Target, a DUF4258 domain-containing protein: MSGKDHVWLDDIIEAIQGGGVRITDHAYEEANADRLKFDEIYFSALLGEVIEEYQDDSPYPSVLIFGQTFGGDPIHSVWAYNETNRWAVLITVYRPDPNLWIGCKVRKR

Starting antibody Fv, numbered sequentially along each chain: VH: QVQLVQSGAEVKKPGASVKVSCKASGYGFKRHDIHWVRQAPGQGLEWMGYIDPYDGGTEYNQKFKDRVTMTRDTSTSTVYMELSSLRSEDTAVYYCARERLGEYSFDYWGQGTLVTVSS VL: DVVMTQSPLSLPVTLGQPASISCRSSQSLLTSNGYNSLHWFQQRPGQSPRRLIYKASYRSSGVPDRFSGSGSGTDFTLKISRVEAEDVGVYYCSQRYQSPITFGGGTKVEIK

Every binding outcome here is judged from a predicted structure, so both are computed rather than measured.

## Trial 1: Light-chain positions 55 and 58

Per the model, binding after light-chain Lys55Gln + Tyr58Met moves upward from the starting design. In CDR-L2, Met58 rests against target Ala33 as the tyrosine did, a nonpolar contact that suits either. Lys55 only grazed target Asp34, and Gln55 finds no lasting partner. Heavy-chain Glu103 also loses its hydrogen bond to target His26, so the contacts do not explain the gain. This variant becomes the working design.

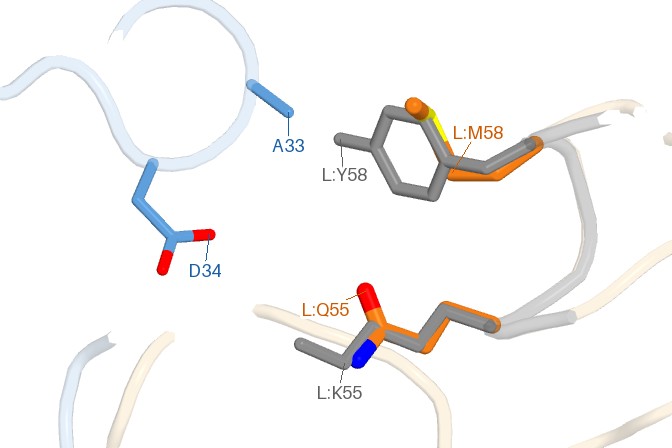
Light-chain Lys55Gln + Tyr58Met near target Ala33 and Asp34, with old side chains gray, new ones orange and target residues blue. Throughout, dashed lines are the polar contacts of just the one model drawn; the discussion ignores those that don't recur across predictions.

## Trial 2: Heavy-chain positions 30 and 57

Heavy-chain Lys30Glu + Gly57Gln modifies the binder, and its predicted affinity falls sharply. Lys30 lay at the fringe of target Tyr54 and Asp56, and Gly57 at that of target Arg109. The variant cannot be placed reliably on the target. Repulsion between the new glutamate and target Asp56 is one possible cause. Both mutations are dropped.

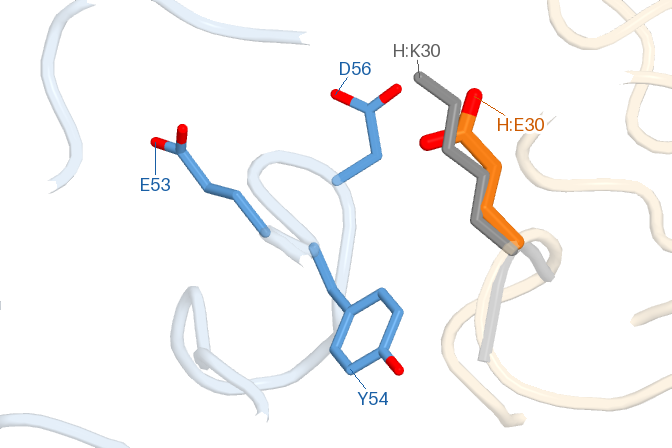
Heavy-chain Lys30Glu, overlaid on the earlier pose, near target Glu53, Tyr54 and Asp56.

## Trial 3: Three loops

Modelled binding strength for heavy-chain Arg31His + Arg100Asp with light-chain Asn33His seems far lower than for the working design. Arg31 formed a salt bridge with target Asp57, Arg100 hydrogen-bonded to target His26, and Asn33 bonded to the backbone of target Arg95 and Pro96. With all three replaced, no dependable pose emerges. Losing two positive charges near acidic target residues may contribute, and the set is discarded.

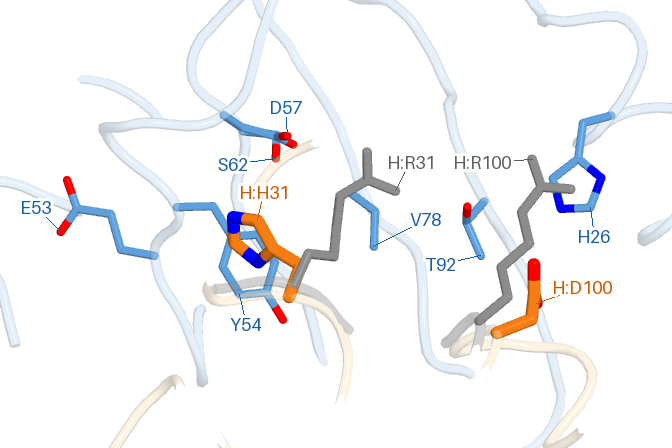
Heavy-chain Arg31His + Arg100Asp, overlaid on the earlier pose, near target His26, Tyr54 and Asp57.

## Trial 4: Heavy-chain positions 50 and 52

After heavy-chain Tyr50Gln + Asp52Tyr, predicted binding moves neither up nor down. Asp52 formed salt bridges with target Arg107 and Arg109 but sat close to the like-charged target Glu52. Tyr52 instead hydrogen-bonds to target Glu52 and Arg107, plausibly trading lost attraction for relief from repulsion. Position 50 has little contact in either form. The working design stays.

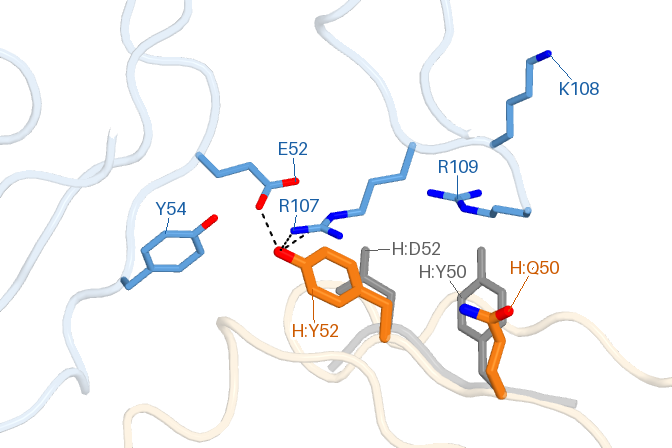
Heavy-chain Tyr50Gln + Asp52Tyr near target Glu52, Arg107 and Arg109.

## Trial 5: Heavy-chain positions 27, 31 and 54

With heavy-chain Tyr27Ser + Arg31Thr + Tyr54Phe, computed affinity drops steeply. Tyr27 had no regular target partner, while the binder's Tyr54 lay along target residues 52 to 54 and hydrogen-bonded to the backbone of target Glu53. Phenylalanine lacks the hydroxyl, and threonine cannot reproduce Arg31's salt bridge. Either could matter, but the pose is too uncertain to tell. None is kept.

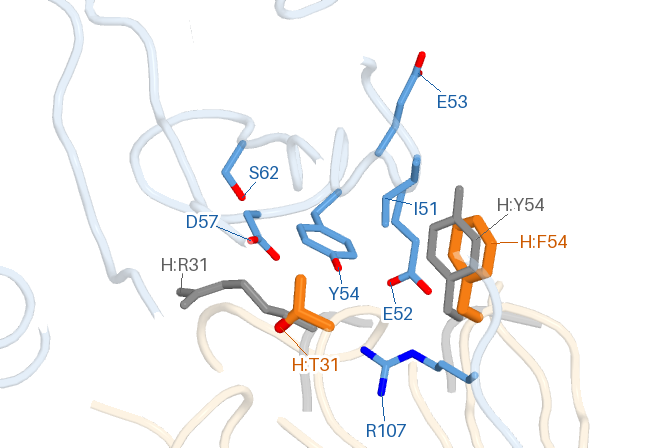
Heavy-chain Arg31Thr + Tyr54Phe near target Glu52, Glu53, Tyr54 and Asp57.

## Trial 6: CDR-H1, CDR-H3 and CDR-L1

Heavy-chain Lys30Ser + Arg100Tyr with light-chain Tyr35Asn is predicted to bind more strongly than the working design. Ser30 hydrogen-bonds to target Asp56 through both backbone and side chain, where lysine merely brushed it. Tyr100 gives up arginine's hydrogen bond but lies against target His26 and Thr92. Asn35 exchanges a faint contact with target Asp97 for a hydrogen bond to target Asp34.

Elsewhere, heavy-chain Glu103 regains its bond to target His26, and light-chain Tyr54 gains one to target Glu30. The three mutations share the credit, and all join the working design.

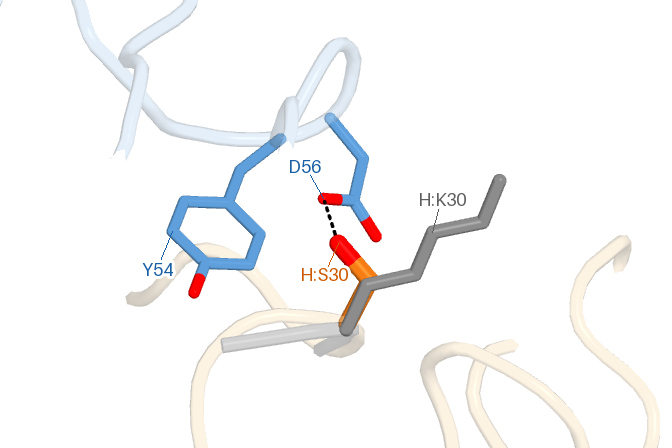
Heavy-chain Lys30Ser near target Tyr54 and Asp56.

## Trial 7: Heavy-chain position 30

Per the model, heavy-chain Ser30Tyr sends binding far downward. The hydrogen bonds to target Asp56 vanish, the tyrosine only skims target Tyr54, and the antibody adopts a different pose. This single mutation suggests that a bulky ring cannot reproduce serine's close polar fit. Ser30 stays.

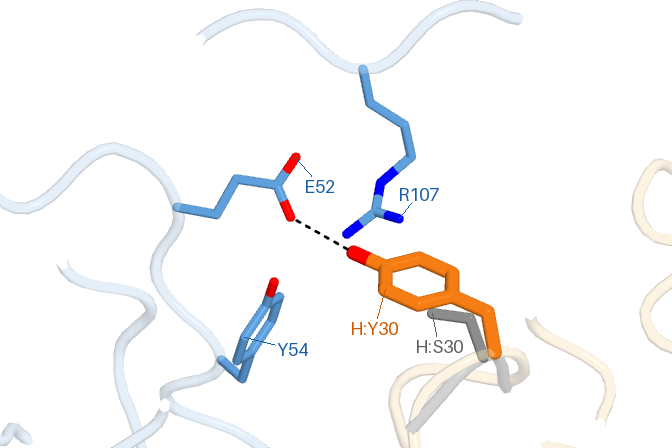
Heavy-chain Ser30Tyr, with the old binder overlaid on the new pose, near target Glu52, Tyr54 and Arg107.

## Trial 8: Heavy-chain positions 100 and 104

Heavy-chain Tyr100Phe + Tyr104Phe alters CDR-H3, and expected affinity falls a long way. Tyr100 contacted target His26 and Thr92. Tyr104 leaned on target Asp97 and Leu100 and hydrogen-bonded to the Asp97 backbone. Removing just two hydroxyls leaves no trustworthy pose, suggesting that at least one matters, perhaps the one on Tyr104. Both tyrosines are retained.

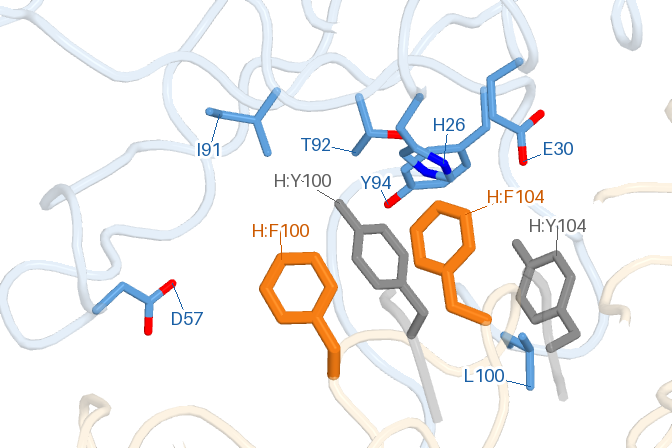
Heavy-chain Tyr100Phe + Tyr104Phe near target His26, Thr92, Tyr94 and Leu100.

## Trial 9: Light-chain position 55

Computed binding strength for light-chain Gln55Lys seems higher than for the working design. Glutamine hardly reached target Asp34, whereas the restored lysine forms salt bridges with target Glu30 and Asp34. Heavy-chain Glu103 now rests against target Glu30, heavy-chain Tyr104 bonds to the backbone of target Arg95, and light-chain Tyr97 bonds through its backbone to target Asn99.

Lysine made no such bridges at the start, so the intervening mutations may have positioned it to reach the acidic helix. It is carried forward.

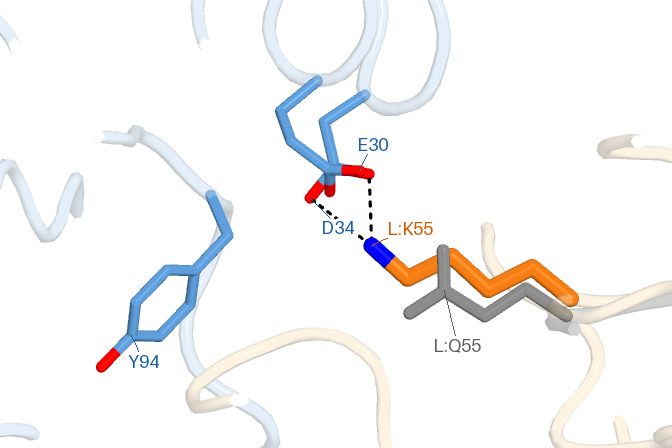
Light-chain Gln55Lys near target Glu30, Asp34 and Tyr94.

## Trial 10: CDR-H1, CDR-H3 and CDR-L3

After heavy-chain Ser30Ala + Leu101Gly with light-chain Arg96Val, modelled binding moves steeply downward. Ala30 loses the bonds to target Asp56, Gly101 keeps little of leucine's contact with target Tyr94, and Val96 no longer reaches target Leu100. Heavy-chain Phe29 and Tyr54 also lose their bonds to target Asp56 and Glu53, respectively. Trimming three side chains probably loosens several anchors at once, and the variant is set aside.

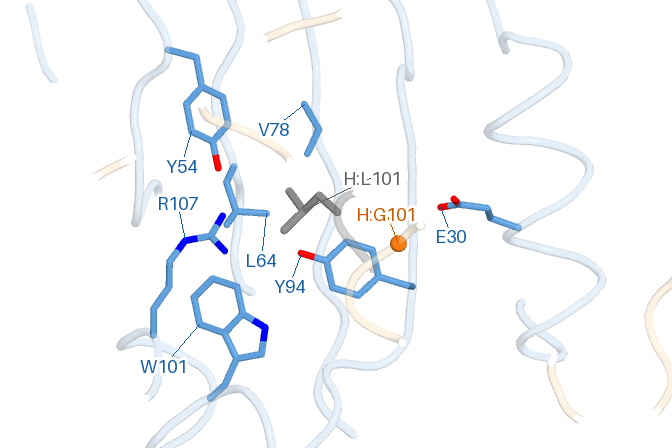
Heavy-chain Leu101Gly near target Tyr54, Leu64, Val78 and Tyr94.

## Trial 11: Heavy-chain position 33

With heavy-chain Asp33Glu, predicted affinity holds steady. The longer side chain turns a marginal contact with target Arg107 into a salt bridge. That arginine already pairs with heavy-chain Asp52, so a second acid may add little. Asp33 remains.

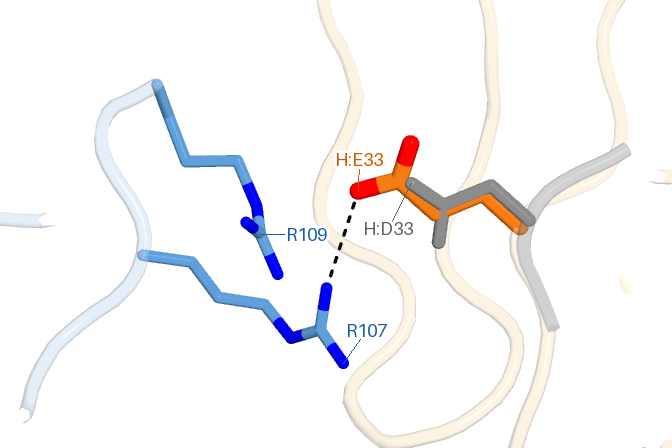
Heavy-chain Asp33Glu near target Arg107 and Arg109.

## Trial 12: CDR-H1, CDR-H2 and CDR-L3

Heavy-chain Ser30His + Gly57Trp with light-chain Arg96Met appears weaker than the working design in the prediction. His30 preserves the bonds to target Asp56, and Trp57 settles against target Arg109, but Met96 loses target Leu100. Heavy-chain Asp52 also loses its close fit against target Arg107 and Arg109, as does heavy-chain Tyr54 against target Glu53. The tryptophan may crowd CDR-H2, though no mutation can be singled out. None is adopted.

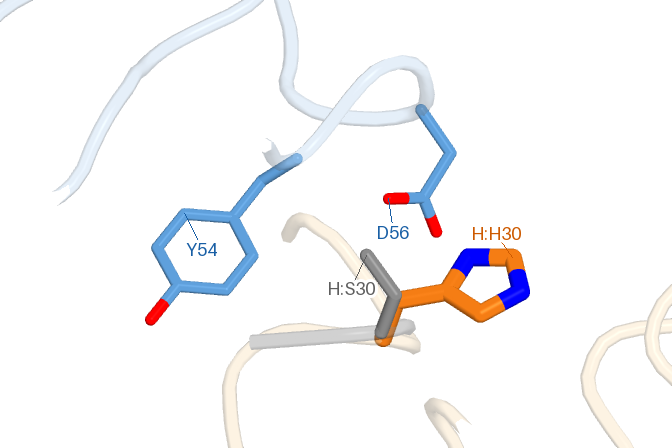
Heavy-chain Ser30His near target Tyr54 and Asp56.

## Trial 13: Heavy-chain position 101

Per the model, heavy-chain Leu101Lys leaves binding about where it was. Lysine's long hydrocarbon stem preserves the contact with target Tyr94. Its tip gains a salt bridge to target Glu52 but approaches the positive target Arg107, and these effects may cancel. The working design keeps leucine.

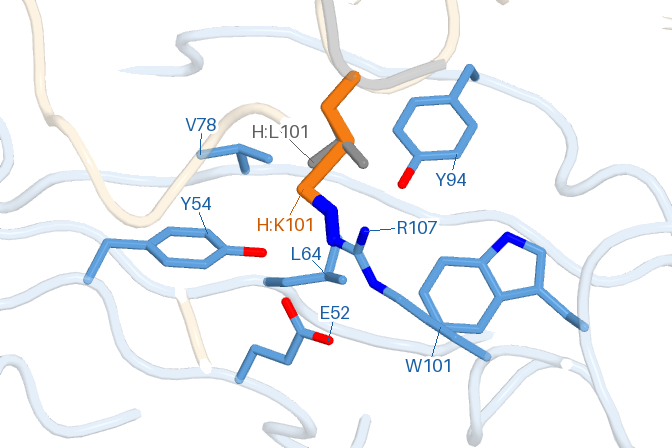
Heavy-chain Leu101Lys near target Glu52, Tyr94 and Arg107.

## Trial 14: CDR-H1 and CDR-L1

Heavy-chain Ser30Leu + Arg31Val with light-chain Gly34Tyr changes the binder, and its computed affinity falls sharply. Leu30 and Val31 still touch target Asp56 and Asp57, respectively, but the hydrogen bonds and salt bridge are gone. Tyr34, like glycine, scarcely meets target Arg35. Heavy-chain Tyr50 gains a bond to the backbone of target Lys108, apparently too little to offset setting nonpolar groups against two acids. The variant is dropped.

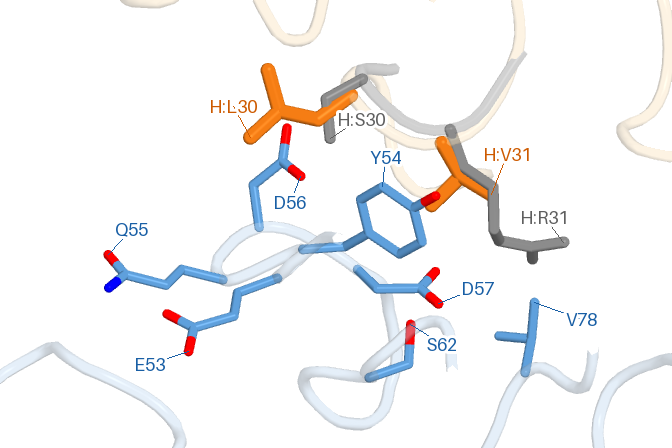
Heavy-chain Ser30Leu + Arg31Val near target Tyr54, Asp56 and Asp57.

## Trial 15: CDR-H3, CDR-L1 and CDR-L3

Predicted binding strength for heavy-chain Leu101His with light-chain Gly34Ser + Arg96Tyr seems far below that of the working design. His101 extends its contacts to target Tyr54 and Leu64 and hydrogen-bonds to target Tyr94, while Ser34 stays peripheral to target Arg35. However, Tyr96 loses target Leu100, heavy-chain Arg31 loses target Val78, and heavy-chain Tyr104 loses its bond to target Arg95. These losses may outweigh the local gains, and nothing is carried forward.

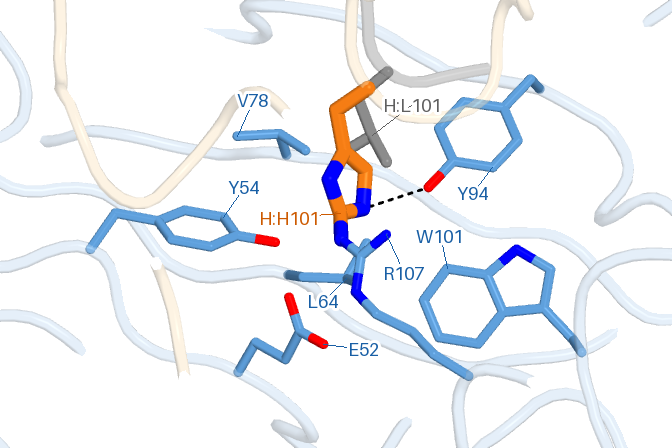
Heavy-chain Leu101His near target Tyr54, Leu64 and Tyr94.

## Trial 16: Heavy-chain position 28

After heavy-chain Gly28His, modelled binding moves downward. Glycine only skirted target Asp56 and Asp57, whereas histidine rests on target Asp57 and bonds to the backbone of target Tyr60. The added contacts do not explain the decline, although CDR-H1 may need glycine's backbone freedom. Gly28 stays.

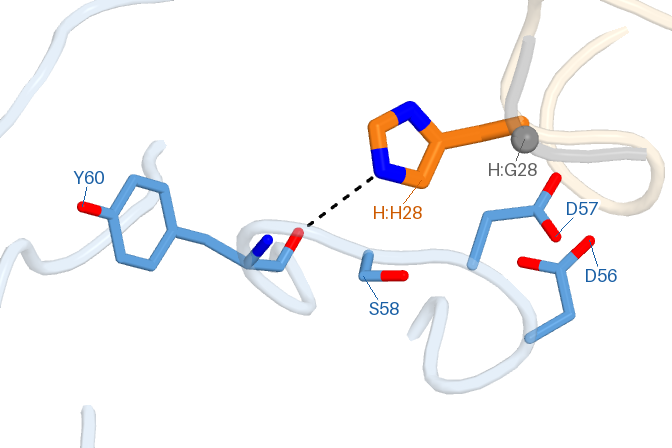
Heavy-chain Gly28His near target Asp56, Asp57 and Tyr60.

## Trial 17: Heavy-chain positions 57 and 103

With heavy-chain Gly57Ser + Glu103Leu, expected affinity falls. Ser57 gains a hydrogen bond to target Arg109, but heavy-chain Asp52 fits less closely against target Arg107. Leu103 still touches target His26 and Glu30, removing the charge repulsion with Glu30 but also the hydrogen bond to His26. Either mutation could be responsible, and neither is kept.

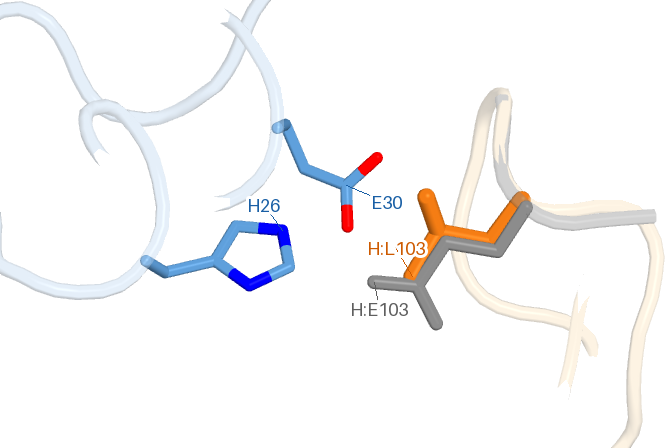
Heavy-chain Glu103Leu near target His26 and Glu30.

## The final design and the target's preferences

The best design comes from trial 9 and is predicted to bind far better than the start, with a confidently modelled interface. It carries heavy-chain Lys30Ser + Arg100Tyr and light-chain Tyr35Asn + Tyr58Met.

Final sequence: VH: QVQLVQSGAEVKKPGASVKVSCKASGYGFSRHDIHWVRQAPGQGLEWMGYIDPYDGGTEYNQKFKDRVTMTRDTSTSTVYMELSSLRSEDTAVYYCAREYLGEYSFDYWGQGTLVTVSS VL: DVVMTQSPLSLPVTLGQPASISCRSSQSLLTSNGNNSLHWFQQRPGQSPRRLIYKASMRSSGVPDRFSGSGSGTDFTLKISRVEAEDVGVYYCSQRYQSPITFGGGTKVEIK

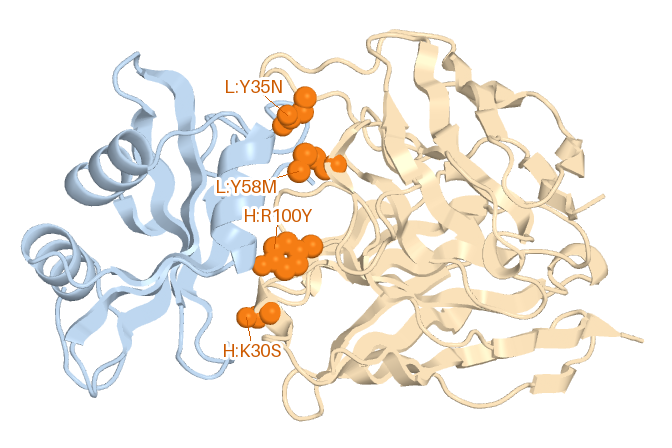
The final complex, with the target pale blue, the binder pale orange and side chains that differ from the start as orange spheres.

At target Asp56 and Asp57, the predictions favor a small hydrogen-bonding residue at heavy-chain position 30 and arginine at 31. At target Glu30 and Asp34, they favor a positive charge, supplied by light-chain Lys55, with light-chain Met58 covering target Ala33. These serine and lysine preferences have direct support from single mutations.

In the modelled interface, heavy-chain Tyr100 and Glu103 meet target His26, while heavy-chain Tyr104 and light-chain Asn33 hydrogen-bond to the backbone of the target's 95–97 loop. Heavy-chain Tyr54 lines the target's 52–54 strand, and heavy-chain Asp52 and Asp55 pair with the target's C-terminal arginines. Target Tyr94 accepts leucine or lysine at heavy-chain position 101, both of which offer a hydrocarbon surface.

The predictions discourage putting nonpolar groups against the target's aspartates, removing both CDR-H3 tyrosine hydroxyls, and replacing heavy-chain Gly28 with histidine. Changes to heavy-chain Gly57 or light-chain Arg96, which contacts target Leu100, also fare poorly, though they appear only in combinations. Overall, the predictions favor preserving these anchors over adding contacts at their expense.